Mutating a minibinder against a Thermotogae hydro-lyase

The target is an Fe-S type hydro-lyase of the tartrate/fumarate subfamily, from Thermotogae.

Target sequence: MKIDDLVCCQELYYTGKLLVMRDAAQMRLKELHEQDRPLPVKLEGAVVFYAGPAKPTKESFGAIGPTTSIRMDCFLEMLFQQGVQATIGKGKRSDLSTSLCRRYGRAYLLAPSGAAASLSKRIKSLRVIAYEDLGTEAIYEIEVEDFPLIVATDKNGLDIFSLE

Starting binder sequence: GNGFVYLVVVAARNPDGTYDVTVRSARGRVLKIFRVRARNEDQLVARIRAVLRRILPPKYRRLVFFLNPYFDPRAGKDVVEFYVLLRQ

Co-folded model of the target and the binder:
């Protein structure tokens, strides 16, 4: 995914890796970040999907759908400082999120609504890579093929929810 | 905007589980007002899609929904705002 090519309101299909993490995992990462301690995952160049599986199973991806992104705004600067290039979720975010995208040259993307089963079919593999004790809030890595996304905030801070 | 065609759809939730839905063009012109019942976001999207398919030209074969739920303090209601991209 080339962030410089992403334009607000653009529809795209992503093939590649996503780091899946939400509230509890990001709180742990933020604590380590604030202490200048090494993280258990490589964030440089990553695309983060604010999501989690509904049921972790040994043989199944389960349904994985986005969670509400604005709750993650308090972690966003840490993610960008660690080299995360884009985040994926649902819903409008704060003005802070738009400002951070502009400041760091990063993007916010949306997964389409009402399509959770279709999105799950695009997931080709899943593994736990950190914080297994958090269960459904562990950090997962998934591989996706033709994963549908919409650019909500581009690297210039232009935001789909603020268009007039 | 950026040369794409879209609608803004605002669905305000009533206490009885119905939604009052207003469909606007990107420039703000009201295209349709209607009411639907829905138990969750997936059902709400499906019901709005059905209405939109009846009023939009058939060349728009794909409708891609993304949403922004919020509470509207002036109306005292939960609202789901949709941006609906129209694709051929």
């Amino acid at each position: 995914m080339k962030i410089d090519d992403l334009v607000c309101c653009q529809e795209l299909y992503y093939t590649g890796k996503l780091l899946v993490m939400r509230d509890a995992a990001q709180m742990r990462l933020k604590e380590l970040h604030e202490q200048d301690r090494p993280l258990p995952v490589k964030l440089e160049g990553a695309v983060v999907f604010y999501a989690g599986p509904a049921k972790p199973t040994k043989e199944s991806f389960g349904a994985i759908g986005p969670t509400t992104s604005i709750r993650m705004d308090c972690f966003l600067e840490m993610l960008f400082q660690q080299g995360v290039q884009a985040t994926i979720g649902k819903g409008k975010r704060s003005d802070l999120s738009t400002s951070l995208c502009r400041r760091y040259g990063r993007a916010y993307l949306l997964a389409p609504s009402g399509a959770a089963a279709s999105l799950s079919k695009r997931i080709k593999s899943l593994r736990v890579i950190a914080y297994e004790d958090l269960g459904t809030e562990a950090i997962y890595e998934i591989e996706v093929e033709d994963f549908p996304l919409i650019v909500a905030t581009d690297k210039n801070g232009l935001d789909i929810f603020s268009l007039e | 905007g950026n040369g794409f065609v879209y609608l803004v759809v605002v669905a305000a939730r009533n206490p009885d589980g119905t939604y009052d839905v207003t469909v606007r063009s990107a420039r703000g012109r009201v295209l349709k007002i209607f009411r639907v019942r829905a138990r969750n976001e997936d059902q709400l999207v499906a019901r709005i899609r059905a209405v939109l398919r009846r009023i939009l030209p058939p060349k728009y074969r794909r409708l891609v929904f993304f949403l922004n739920p919020y509470f509207d303090p002036r109306a005292g209601k939960d609202v789901v705002e949709f941006y609906v991209l129209l694709r051929q």

All structures and outcomes below are computed, not measured: each comes from assessing the interface of a predicted complex.

1. The binder mutation F4->S is predicted to leave binding about the same. A small hydroxyl replaces an aromatic ring in a loop, but neither version can be placed reliably on the target. The starting binder remains the parent sequence.

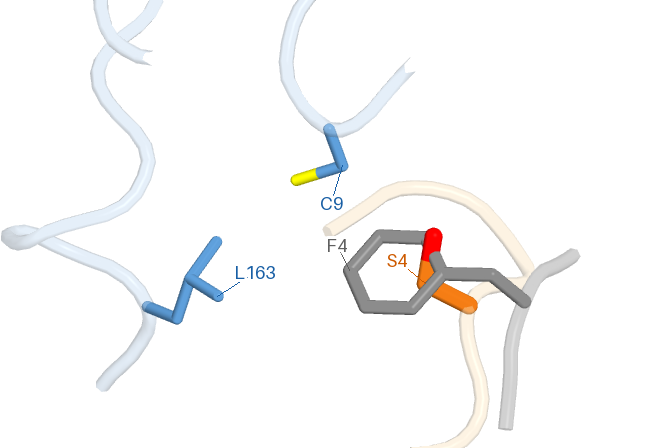
F4->S is shown with the old side chain in gray, the new one in orange, and target residues C9 and L163 in blue. Dashes in these pictures mark polar contacts in a single prediction; the text counts only contacts that most of the models share.

2. Together, R62->A, V64->I and N68->M are predicted to diminish binding. They make the binder's fourth strand more hydrophobic, but with its placement still uncertain, no contact explains the decline. The mutations are dropped.

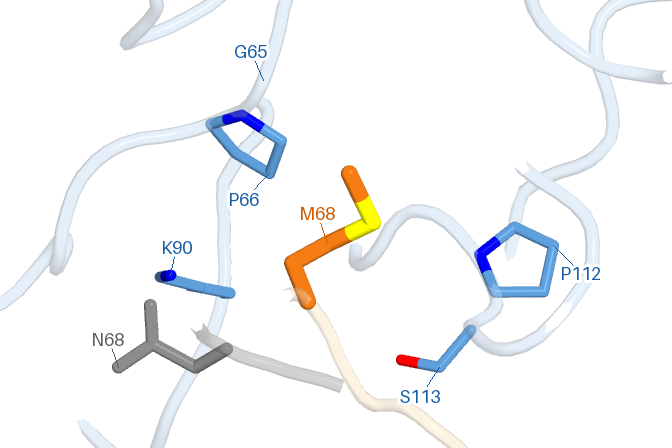
N68->M is shown near target residues K90, P112 and S113, with the old binder overlaid on the new pose.

3. The variant with N68->D, Y83->L and R87->Q is predicted to diminish binding and is set aside. The binder's fourth and fifth strands become more negative and lose an aromatic ring. Without a dependable model of the complex, the cause stays open.

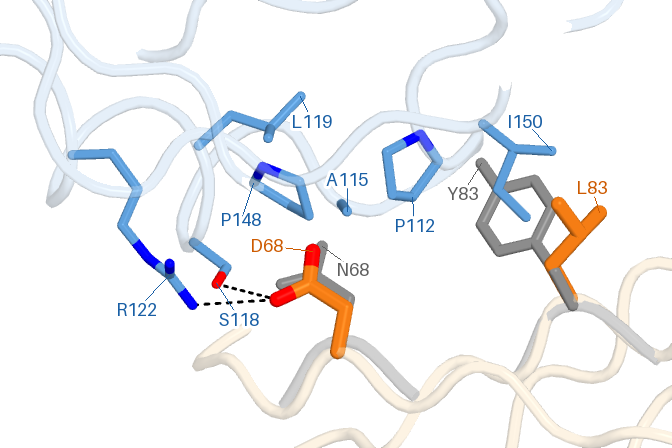
N68->D and Y83->L appear near target residues P112, R122 and I150, with the old binder overlaid on the new pose.

4. With E41->Y, predicted binding diminishes. A bulky, neutral ring replaces a carboxylate in the binder's first helix, though neither has contacts that can be trusted. The parent sequence stands.

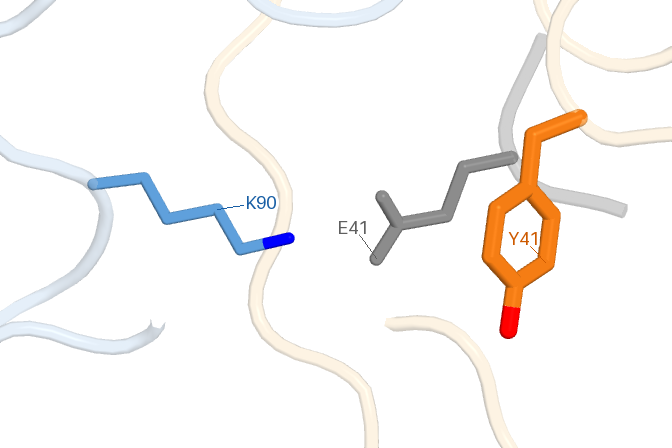
E41->Y is shown beside target residue K90.

5. R62->K makes little difference to predicted binding and is not retained. The lysine keeps the positive charge on the fourth strand and forms a salt bridge with target E11. The parent sequence is too uncertainly placed to show whether its arginine does likewise.

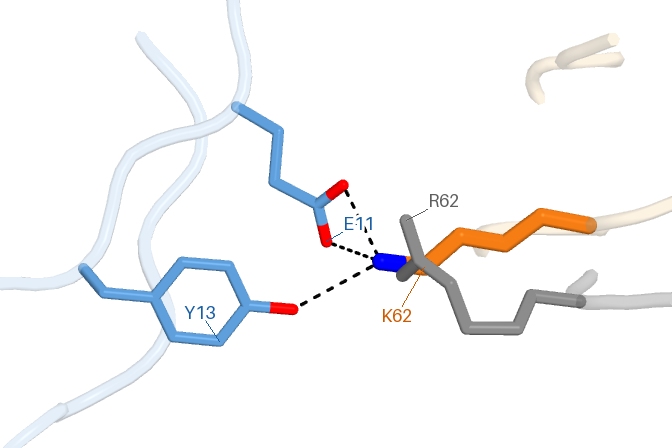
R62->K is shown with target residues E11 and Y13.

6. Pairing F66->W with N68->V is predicted to diminish binding. The fourth strand gains a larger ring and trades an amide for a branched hydrocarbon. The binding geometry remains unresolved, neither mutation can be blamed alone, and both are dropped.

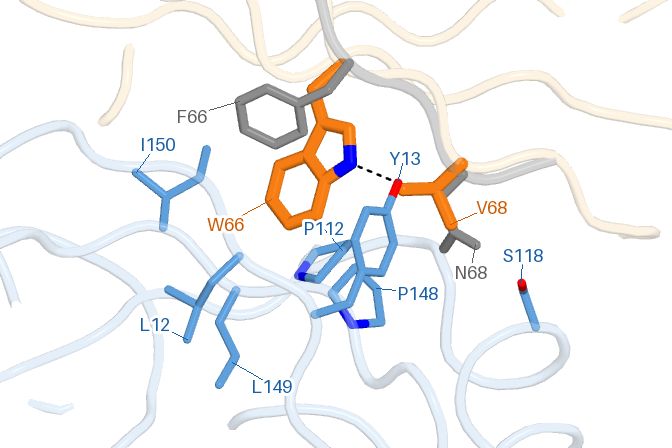
F66->W and N68->V appear near target residues Y13, P112 and I150, with the old binder overlaid on the new pose.

7. Predicted binding diminishes when E41->A accompanies L85->R. The binder's helix loses a negative charge and its fifth strand gains a positive one. No reliable contacts are available to explain the result, and the parent sequence is unchanged.

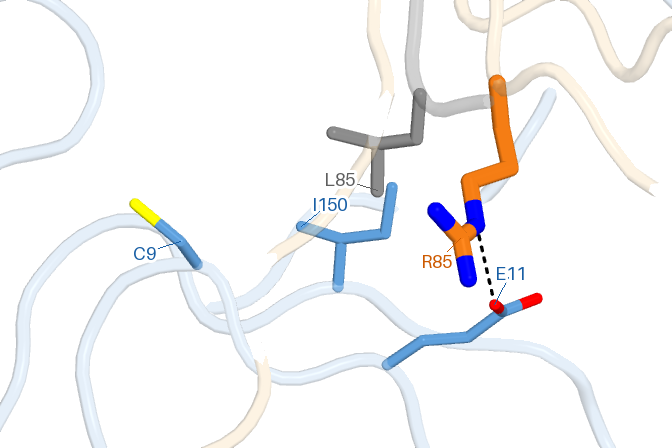
L85->R is shown with target residues C9, E11 and I150.

8. L67->S is predicted to boost binding greatly, and this variant becomes the parent sequence. The binder now takes a well-defined position. On its fourth strand, S67 makes a backbone-to-backbone hydrogen bond with target G91 and bonds to target S113 through both backbone and side chain. A small hydroxyl probably suits these target loops because it lets the strand approach closely while adding a bond that leucine cannot make.

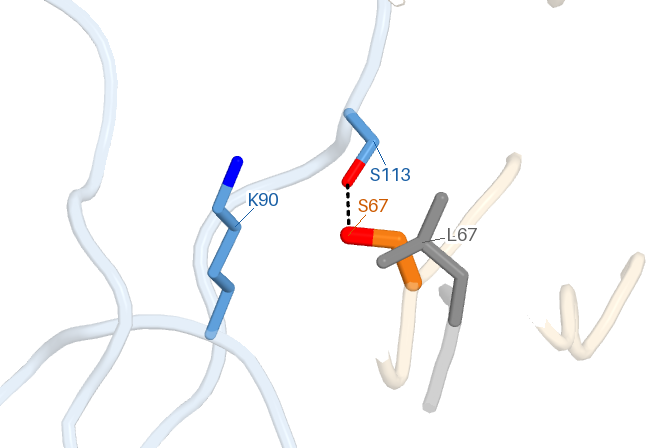
L67->S is shown with target residues K90 and S113.

9. Combining E41->Y, S67->E and N68->Y is predicted to diminish binding sharply. In the parent sequence, binder E41 forms a salt bridge with target K90 and a hydrogen bond with target S113. Beside the bonds made by S67, binder N68 rests against target G91, K92 and F161 and hydrogen-bonds to the K92 backbone. The variant has no dependable placement and is discarded. Larger side chains may crowd this polar patch, though their separate effects are unknown.

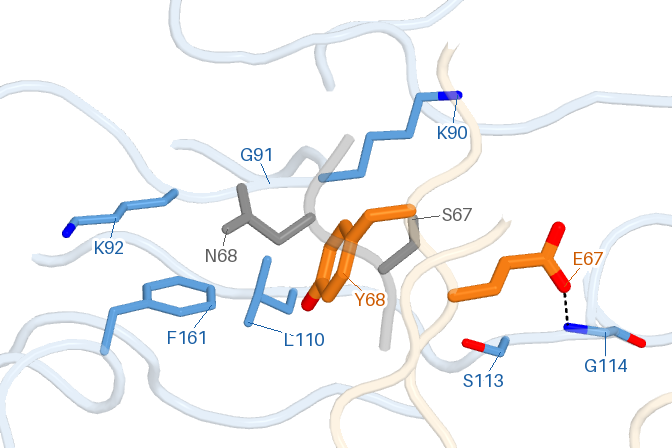
N68->Y and S67->E are shown with target residues K90, G91, K92, S113 and F161.

10. D42->H, in the binder's first helix, is predicted to diminish binding and is not kept. Aspartate sits against target G114, whereas histidine only grazes G114 and A115. The short carboxylate may fit better here, just ahead of a target helix, where exposed backbone amides tend to favor negative charge.

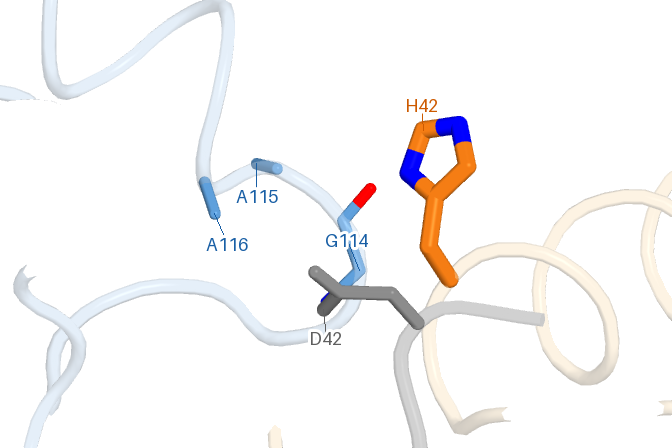
D42->H is shown with target residues G114, A115 and A116.

11. Predicted binding holds roughly steady with R62->N, so the parent sequence stays. Asparagine gives up the arginine's salt bridge to target E11 and finds no lasting partner, while binder F4 comes to lie against E11. Either the bridge contributes little or the new contact offsets its loss.

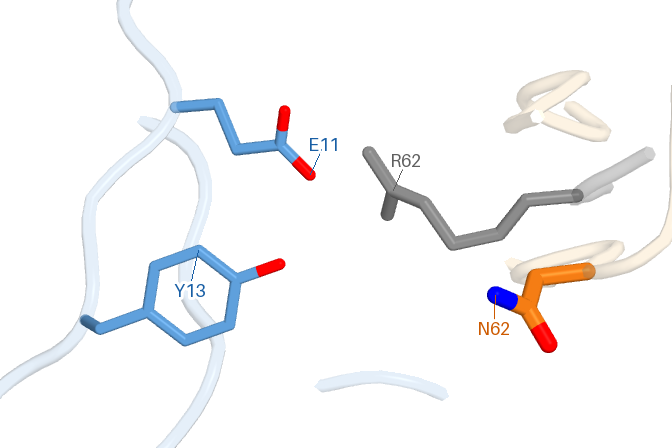
R62->N is shown with target residues E11 and Y13.

12. Introduced together, F4->V, Y83->R and L85->Y are predicted to boost binding, and all three are carried forward. On the binder's fifth strand, Y85 keeps the leucine's contact with target E11 and also reaches I150, while position 83 shifts from target F161 to I160. Binder V4 loses the phenylalanine's faint touch on target C9 and I160. Broader hydrophobic coverage may outweigh the losses elsewhere: binder D42 leaves target G114, binder R62 loses its salt bridge, and binder S67 loses its backbone bond to target S113. No single mutation can take the credit.

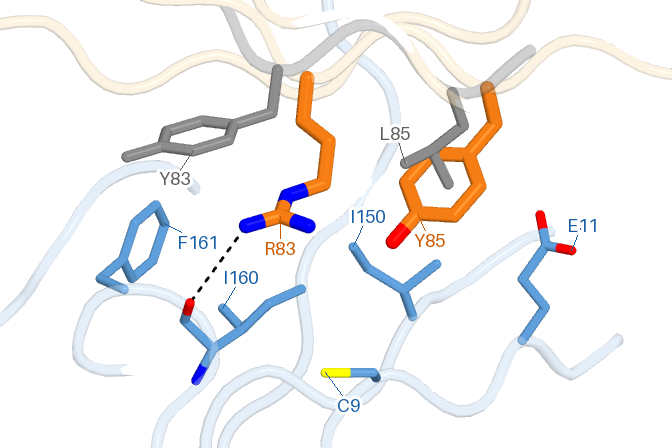
L85->Y and Y83->R are shown with target residues E11, I150, I160 and F161.

13. R83->M is predicted to boost binding and joins the parent sequence. Both side chains lie against target I160, so the contacts alone do not explain the gain. Methionine plausibly offers similar flexible reach without bringing a charge to a hydrophobic surface.

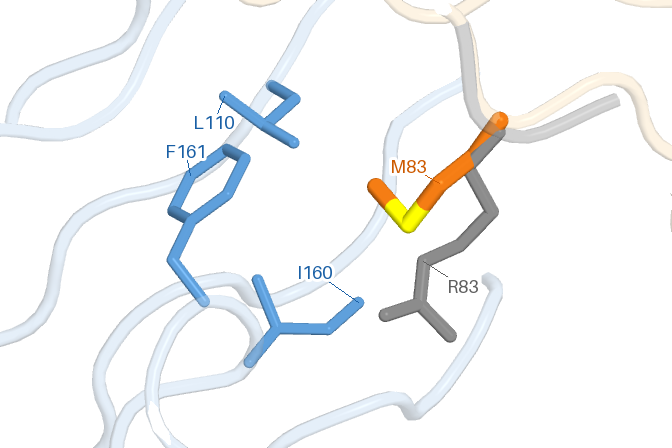
R83->M is shown with target residues L110, I160 and F161.

14. The pair F66->V and Y85->L boosts predicted binding, giving a new parent sequence. Binder V66 still touches target L110 and I150, but exchanges A111 and P112 for F161. The restored binder L85 meets target C9 and I160 instead of E11 and I150. Binder V4, Y6 and D42 gain contacts with target C9, L163 and G114, respectively, while binder E41 loses its salt bridge and binder V64 and M83 leave target P112 and I160. The smaller side chains may jointly let the sheet settle into a better fit.

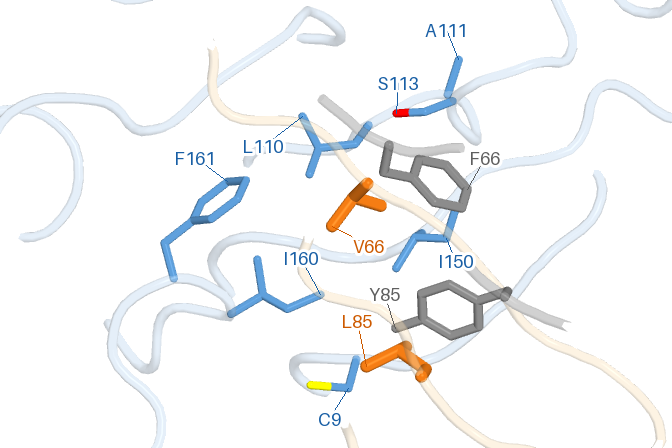
F66->V and Y85->L are shown with target residues C9, L110, I150, I160 and F161.

15. With V66->L, S67->L and L85->M, binding is predicted to diminish greatly, and the parent sequence is retained. Binder L67 keeps both backbone hydrogen bonds and touches target K90, but lacks the hydroxyl bond to target S113. Binder L66 loses target F161, and binder M85 moves from target C9 and I160 to I150. Among other shifts, binder E41 regains its salt bridge and binder D42 loses a hydrogen bond to the backbone of target A116. Variant 8 makes the loss of serine a likely contributor, although the three effects are not separated here.

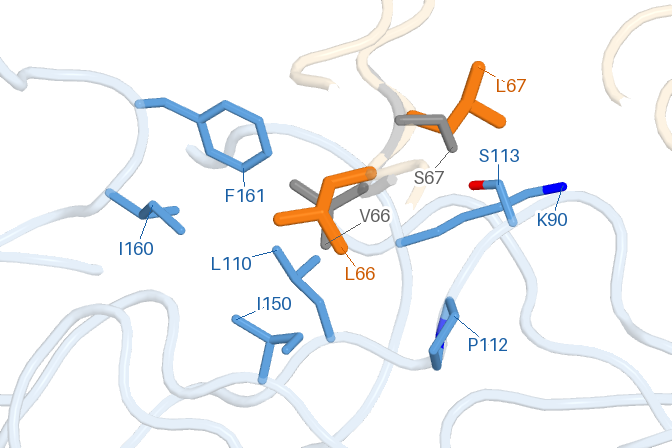
V66->L and S67->L are shown with target residues K90, L110, S113, I150 and F161.

The best design overall is variant 14, which differs from the start by F4->V, F66->V, L67->S and Y83->M. Its interface is modelled with confidence, and it is predicted to bind far better than the starting binder.

Final binder sequence: GNGVVYLVVVAARNPDGTYDVTVRSARGRVLKIFRVRARNEDQLVARIRAVLRRILPPKYRRLVFVSNPYFDPRAGKDVVEFMVLLRQ

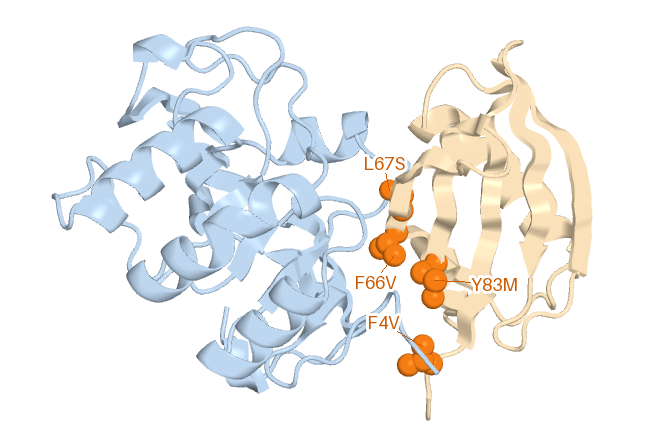
The whole final complex is shown with the target in pale blue, the binder in pale orange, and side chains that differ from the start as orange spheres.

Against this target, the predictions favor a binder strand that hydrogen-bonds to the loops carrying target G91 and S113, using the backbones of binder F65 and S67. The clearest preference is for a small, polar serine at 67. Nearby, binder N68 bonds to the backbone of target K92, and binder D42 to that of target A115 and A116.

Beside this polar core, the predictions favor moderately sized hydrophobic side chains: binder V66 against target L110, I150 and F161, binder M83 against target F161, and binder L85 against target C9 and I160. The support for V66 and L85 comes from a joint change. Binder R62 and R87 form salt bridges with target E11, although the charge at 62 appears dispensable.

The predictions argue against leucine at binder position 67, histidine at 42 and tyrosine at 41, and prefer methionine to arginine at 83. Replacing binder N68 also warrants caution: every variant that does so diminishes predicted binding, though always alongside other mutations.